Nanobody replacements at the interface with an HTH cro/C1-type protein

The target is an HTH cro/C1-type domain-containing protein from Verrucomicrobiota.

Target sequence: MSRTHNKTSLPRFSALPKTYETLCRLHMPRTIHDGIELEAATEIIDLMAGHKLTKDQEDYLTTLADLVAVYEENHIDQLPKLKPHEFLAAHLDNIGMSATAWGKLIGIDRSTASRLLRGERKFNTDHIRKTAEALHIDAGLMI

Starting nanobody, numbered sequentially along the chain: DVQLQASGGGSVQAGGSLRLSCVASQNIFEFGLVGWYRQVPGSQRERVALILGDSISYAGSVEGRFTISRDNAKNSIYLQMNNLKPEDSAVYYCRALYGRLYWGQGTQVTVSS

In silico complex, binder last:
């Protein structure tokens, strides 16, 4: 995995607002038009990823991540990046951990683990948090 | 509309100090994700220091040498830069994310050997 993480240059998660309205006052979700707007959205995602979220924070993160995904889908040839499931699958392979073993580690069955690693099912916030904790990886890589 | 005005750049010799200031036309620094970025021509813009609430973060390359601060009464943020090195030479930008993204005009910092 050649991606460098940037978490050391961001404030702490505890400083983020806890309600949907106050998160929108901080950063109003909008269609992303360029790399500058993408960077701002990614900073907020990186601040939230891997933590235990309020329901509002979870809903906000999902909304913002969906907007990022739409932008990246339209610019995939310009931004060579592994999708979250591809990253995790490659990492598990490098450390010699099977999908079943990973699933047991975070409390999901074999079928769910396999679908998540193939990209047939999206990671939810619990999957991301538990995996980041257990494997000591940057949770932002799984969004 | 919100405007950010950065100031305090200049030329210094290595080991010197500079203090950057940025004033906002509205109260956006108190609750925003705000701070300083820098850019060397031909390179990507780099985060230098950020504040969100009472949480402050620094790039590893400046930690221990730079101090960001905020004065909400003056709608201003500051970057105290000590023990400056030639690699700190860049255009410095203040930035605020509060609802929308706002950037100040750059201020040039030049550190000579």

All structures and binding effects here are computed, and it would take experiments to confirm them.

1. D54P replaces a CDR2 aspartate that has no consistent contact with the target. It is predicted to diminish binding sharply, so the starting design remains the parent sequence. No reliable complex emerges for the variant. Lost contacts cannot explain this, but proline restricts the backbone and may distort the loop that positions the neighbouring binder residues.

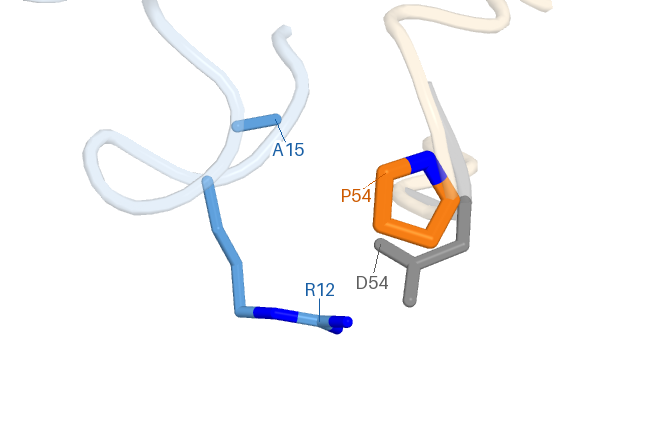
D54P overlaid on the parent's pose near target R12 and A15, with the old side chain gray, the new one orange and target residues blue. Each close-up shows one of several predicted models, with close polar atoms joined by dashes; only those that persist from model to model count as bonds in the text.

2. L33I changes a CDR1 leucine that rests against target P11. The variant scores far below the parent sequence and cannot be placed on the target with confidence. Isoleucine is the same size as leucine but branches closer to the backbone, so the likely problem is shape.

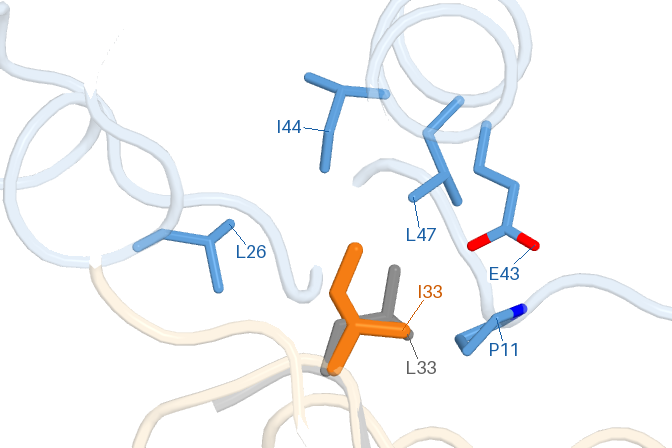
L33I superimposed on the parent's pose, with target P11, L26, E43, I44 and L47.

3. S55Y acts on a CDR2 serine that touches target P11 and hydrogen bonds to the backbone of target R12. The replacement is predicted to be very damaging. There is no dependable bound structure to inspect, but a large ring may not fit where serine approaches the target backbone so closely.

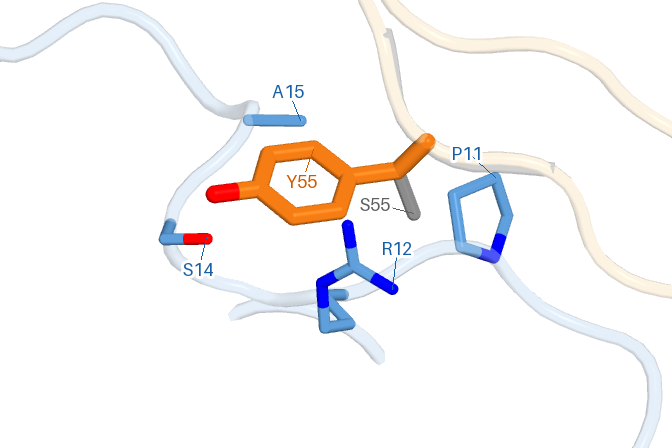
S55Y overlaid on the parent's pose, beside target P11, R12, S14 and A15.

4. L101Y replaces a CDR3 leucine lying against I36 and A40 on a target helix. It is predicted to diminish binding. Tyrosine touches the same residues, so the contacts alone do not explain the decline; its bigger, stiffer side chain may be harder to accommodate there.

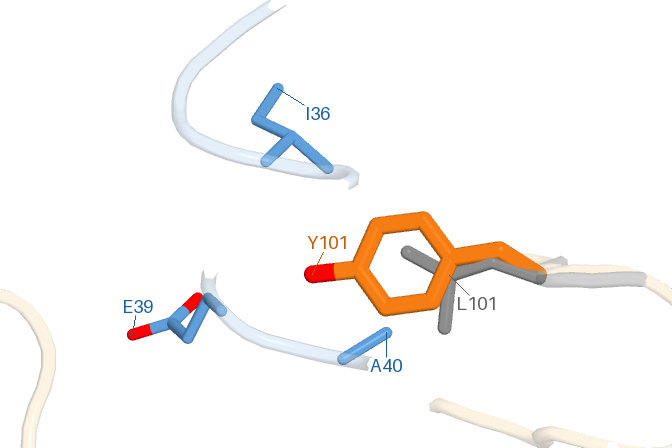
L101Y with target I36, E39 and A40.

5. L52Y alters the CDR2 leucine that sits in a nonpolar patch made of target P11, A15, L16 and L26. This variant scores far below the parent sequence, and its position on the target becomes uncertain. The patch probably suits a compact aliphatic side chain better than a long aromatic one.

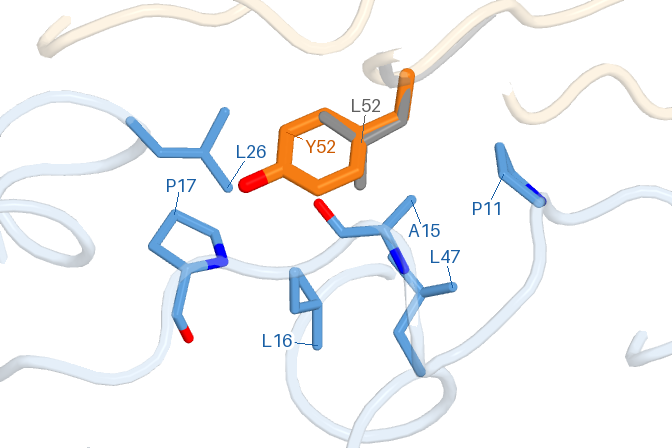
L52Y placed on the parent's pose, among target P11, A15, L16, P17 and L26.

6. G99Y adds a side chain to a CDR3 glycine whose backbone hydrogen bonds to the backbones of target R25, L26 and M28, and also to target R30. It is predicted to be harmful. Tyrosine keeps the backbone pairing and leans on M28, but the bond to R30 disappears. Glycine's small size or backbone freedom may be worth more than the added packing.

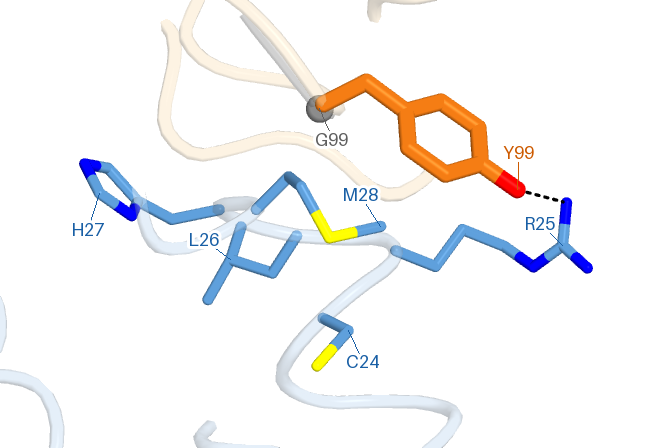
G99Y alongside target C24 through M28.

7. S55G removes the side chain of the CDR2 serine that meets target P11 and the R12 backbone. Predicted binding drops steeply, and no convincing complex is found. Since both tyrosine and glycine fare badly, avoiding bulk is not enough: the position probably needs a polar group, and glycine may also loosen the loop.

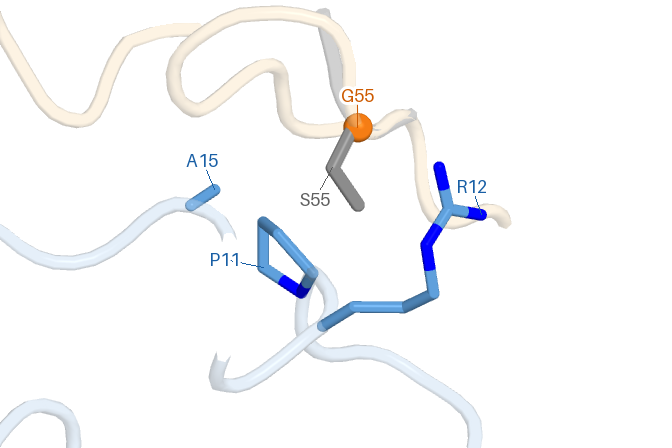
S55G overlaid on the parent's pose, near target P11, R12 and A15.

8. Y98W exchanges the CDR3 tyrosine that lies against target R25. It is predicted to boost binding and becomes part of the parent sequence. Tryptophan retains R25 and also reaches target L26, so its broader ring system plausibly covers more nonpolar surface on this helix.

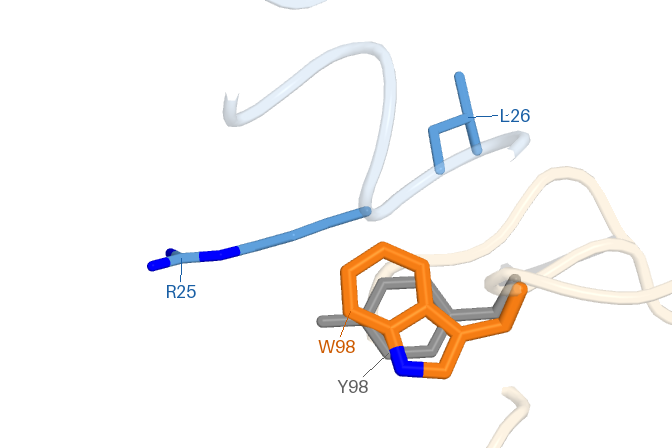
Y98W with target R25 and L26.

9. S55R and Y58K come together in CDR2, where the serine contacts target P11 and R12 and the tyrosine only grazes target T8 and S9. The pair is predicted to be highly damaging, leaving no trustworthy binding geometry. A long, positive arginine could crowd the site or repel target R12, although its effect cannot be separated from that of the lysine.

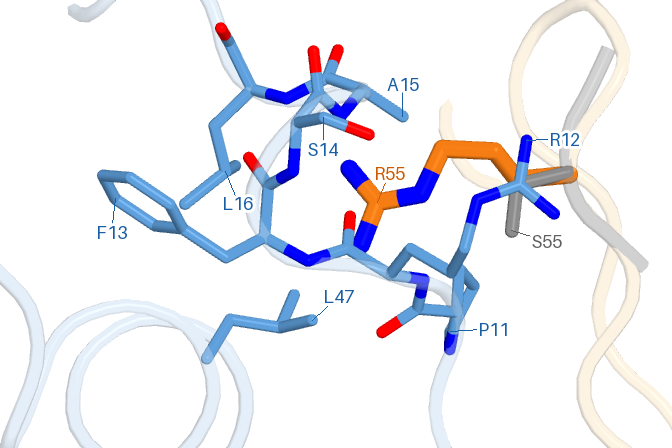
S55R superimposed on the parent's pose, with target P11 through L16 and L47.

10. L50N replaces another CDR2 leucine in contact with target P11. It scores far below the parent sequence, with no well-defined bound arrangement. Asparagine's polar amide is probably a poor partner for the proline ring, because burying an amide is costly unless it finds hydrogen bonds.

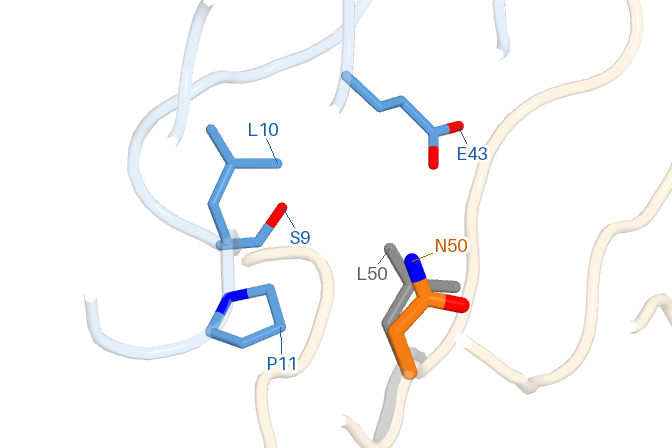
L50N near target S9, L10, P11 and E43.

11. L33M and Y58F change the CDR1 leucine on target P11 and the CDR2 tyrosine that brushes target T8 and S9. Together they are predicted to be advantageous, and both join the parent sequence. Methionine keeps P11 and extends to target E43 and L47, while phenylalanine remains peripheral. Binder S57 loses its contact with target P11 and its hydrogen bond to the target L10 backbone. A flexible, unbranched methionine may fit where isoleucine did not, but neither replacement is tested alone, so the gain belongs to the pair.

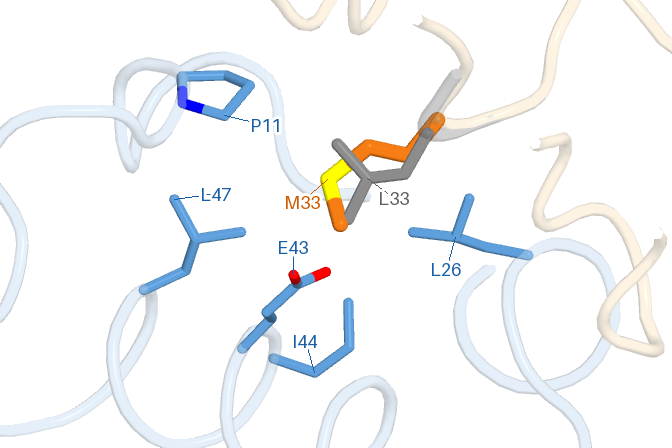
L33M with target P11, L26, E43, I44 and L47.

12. L52F changes the CDR2 leucine nestled among target P11, A15, L16 and L26. It is predicted to diminish binding greatly. Phenylalanine keeps those partners and adds target P17, but a salt bridge that the current parent makes between binder D54 and target R12 is lost. Taken with L52Y, this suggests that aromatic bulk fits poorly even without a hydroxyl. Touching more residues need not mean a better fit.

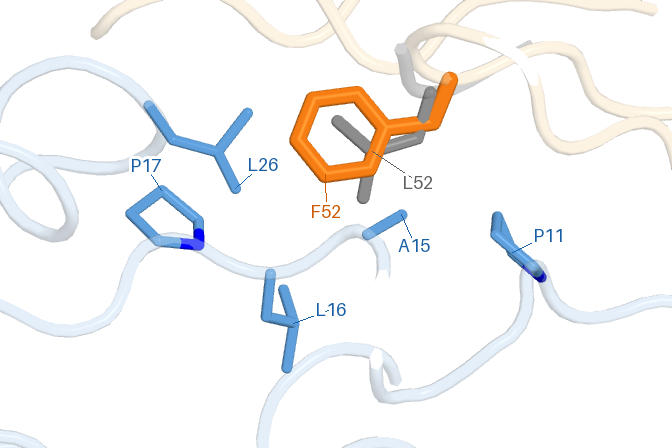
L52F among target P11, A15, L16, P17 and L26.

13. S57D and F58L both fall in CDR2. The serine hydrogen bonds to the target S9 backbone and lies along target S9 and L10, while the phenylalanine skims target T8 and S9. The variant scores below the parent sequence. Aspartate touches target S9, L10 and P11 and bonds to the L10 backbone instead, leucine makes no lasting contact, and binder D54 loses its bridge to target R12. Either the new charge or the missing ring could be responsible.

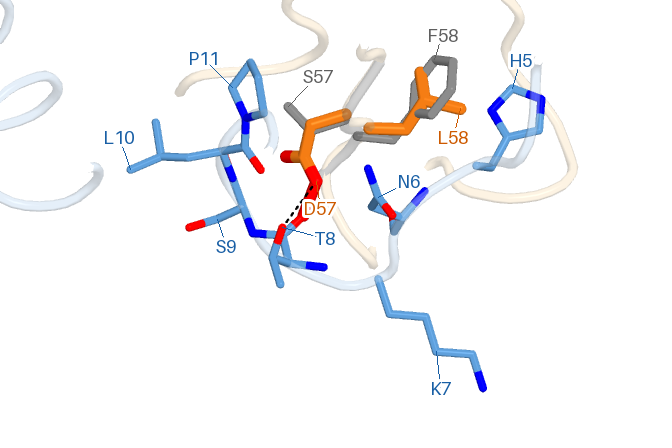
S57D and F58L beside target H5 through P11, with the parent overlaid on the variant's pose.

14. L101A shortens the CDR3 leucine that touches target I36 and A40. It is predicted to be helpful and is carried forward. Alanine has no persistent target contact, binder W103 leaves target I36, and the bridge from binder D54 to target R12 goes. However, binder R100 also ceases to sit near the like-charged target R30. Relief of repulsion or crowding may outweigh the lost contacts, which would fit the decline with the bulkier tyrosine.

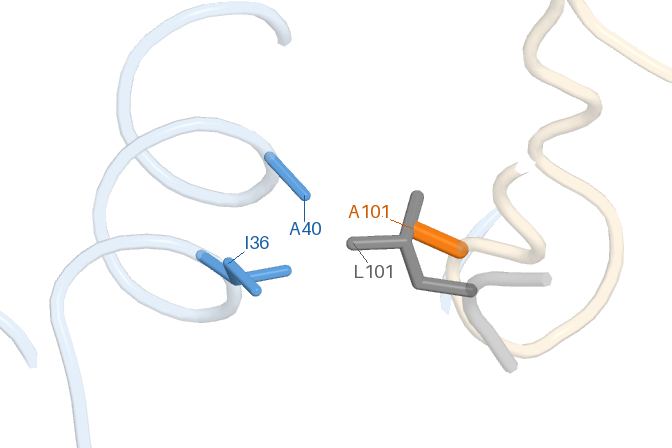
L101A with target I36 and A40.

15. S55T adds a methyl group to the CDR2 serine, which in this parent rests on target P11 and R12 and hydrogen bonds to the R12 backbone. It is predicted to be very harmful. The nanobody shifts on the target, threonine holds no stable contact, and binder L52 loses target L16. Even a small branch next to the backbone seems to be too much for this spot.

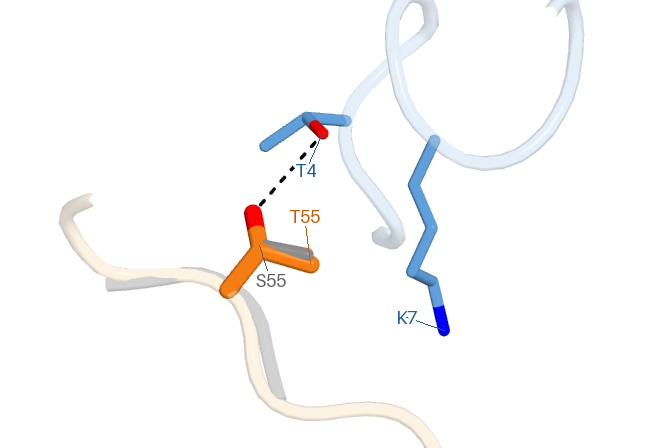
S55T with target T4 and K7, the parent superimposed on the variant's pose.

16. S55D puts a carboxylate in place of that same serine, next to target P11 and R12. It is predicted to be tolerated, scoring about level with the parent sequence, which keeps serine. Aspartate preserves the packing and the backbone hydrogen bond and adds a salt bridge to R12. A short polar side chain without threonine's branch apparently fits, though the cost of stripping water from the charge may cancel the bridge's benefit.

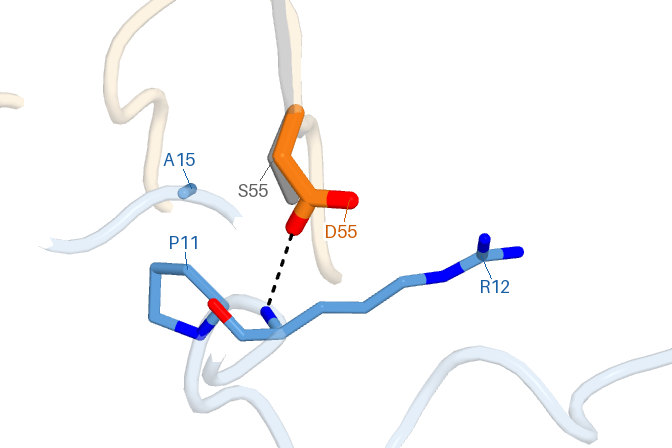
S55D near target P11, R12 and A15.

17. F31E replaces a CDR1 phenylalanine that has no regular partner on the target. The variant scores above the parent sequence and takes its place. Glutamate makes only glancing contact with target L26, while binder M33 and R47 stop packing against target E43, although R47 keeps its salt bridge. These contacts do not account for the gain; a polar residue may simply suit this loop position better.

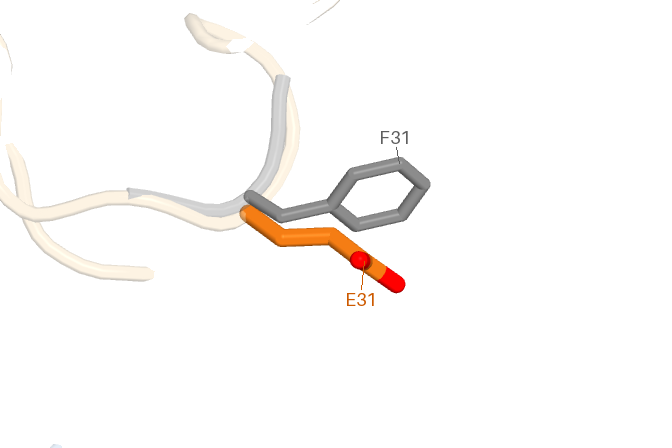
F31E, with no target residue near enough to be drawn.

18. G32P and S57R change a CDR1 glycine that lightly touches target L26 and the CDR2 serine that lies along target S9 and L10, bonding to the S9 backbone. The combination is predicted to be severely damaging and yields no credible complex. Proline could bend CDR1 unfavorably, or arginine could be too long for the serine's place; the variant does not distinguish between them.

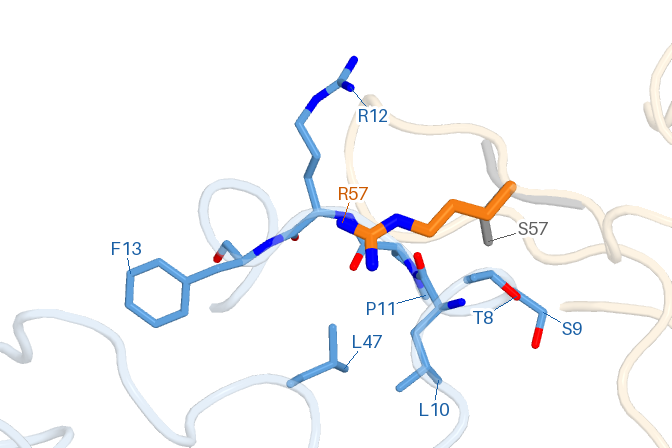
S57R overlaid on the parent's pose, with target T8 through F13 and L47.

The best design is variant 17, which carries F31E, L33M, Y58F, Y98W and L101A. It scores far above the starting nanobody, and its interface is predicted with confidence.

Its sequence: DVQLQASGGGSVQAGGSLRLSCVASQNIFEEGMVGWYRQVPGSQRERVALILGDSISFAGSVEGRFTISRDNAKNSIYLQMNNLKPEDSAVYYCRALWGRAYWGQGTQVTVSS

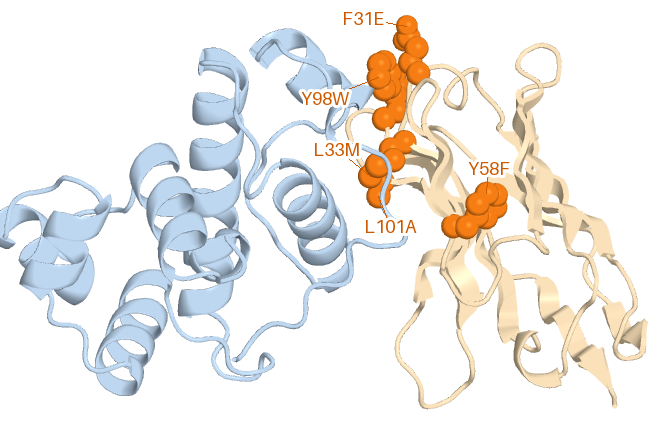
The whole final complex, with the target pale blue, the binder pale orange and the side chains that differ from the start shown as orange spheres.

For this target, the predictions favor a closely fitted aliphatic surface around target P11, supplied by binder M33, L50 and L52, with M33 supported only in combination with F58. Beside it they favor short polar side chains that hydrogen bond to the backbone of the target's loop: serine or aspartate at binder position 55, and serine at 57, which was only changed in pairs.

In CDR3, the modelled interface uses a broad aromatic W98 against target R25 and L26, L97 against target H27 and I44, and G99 for backbone pairing. The framework adds polar contacts, with binder Y37 and R47 joining CDR3 R95 around target E43, and binder R45 pairing with target E39. Those polar residues and L97 were never varied, so their importance is inferred from the structure. At the margins, the predictions prefer a small alanine at binder position 101 and glutamate over phenylalanine at 31.

The binder changes they disfavor are aromatic rings at 52, 99 or 101, isoleucine at 33, asparagine at 50, proline at 54, and tyrosine, threonine or glycine at 55. Shape appears to matter especially around target P11, where even a conservative replacement can sharply diminish predicted binding.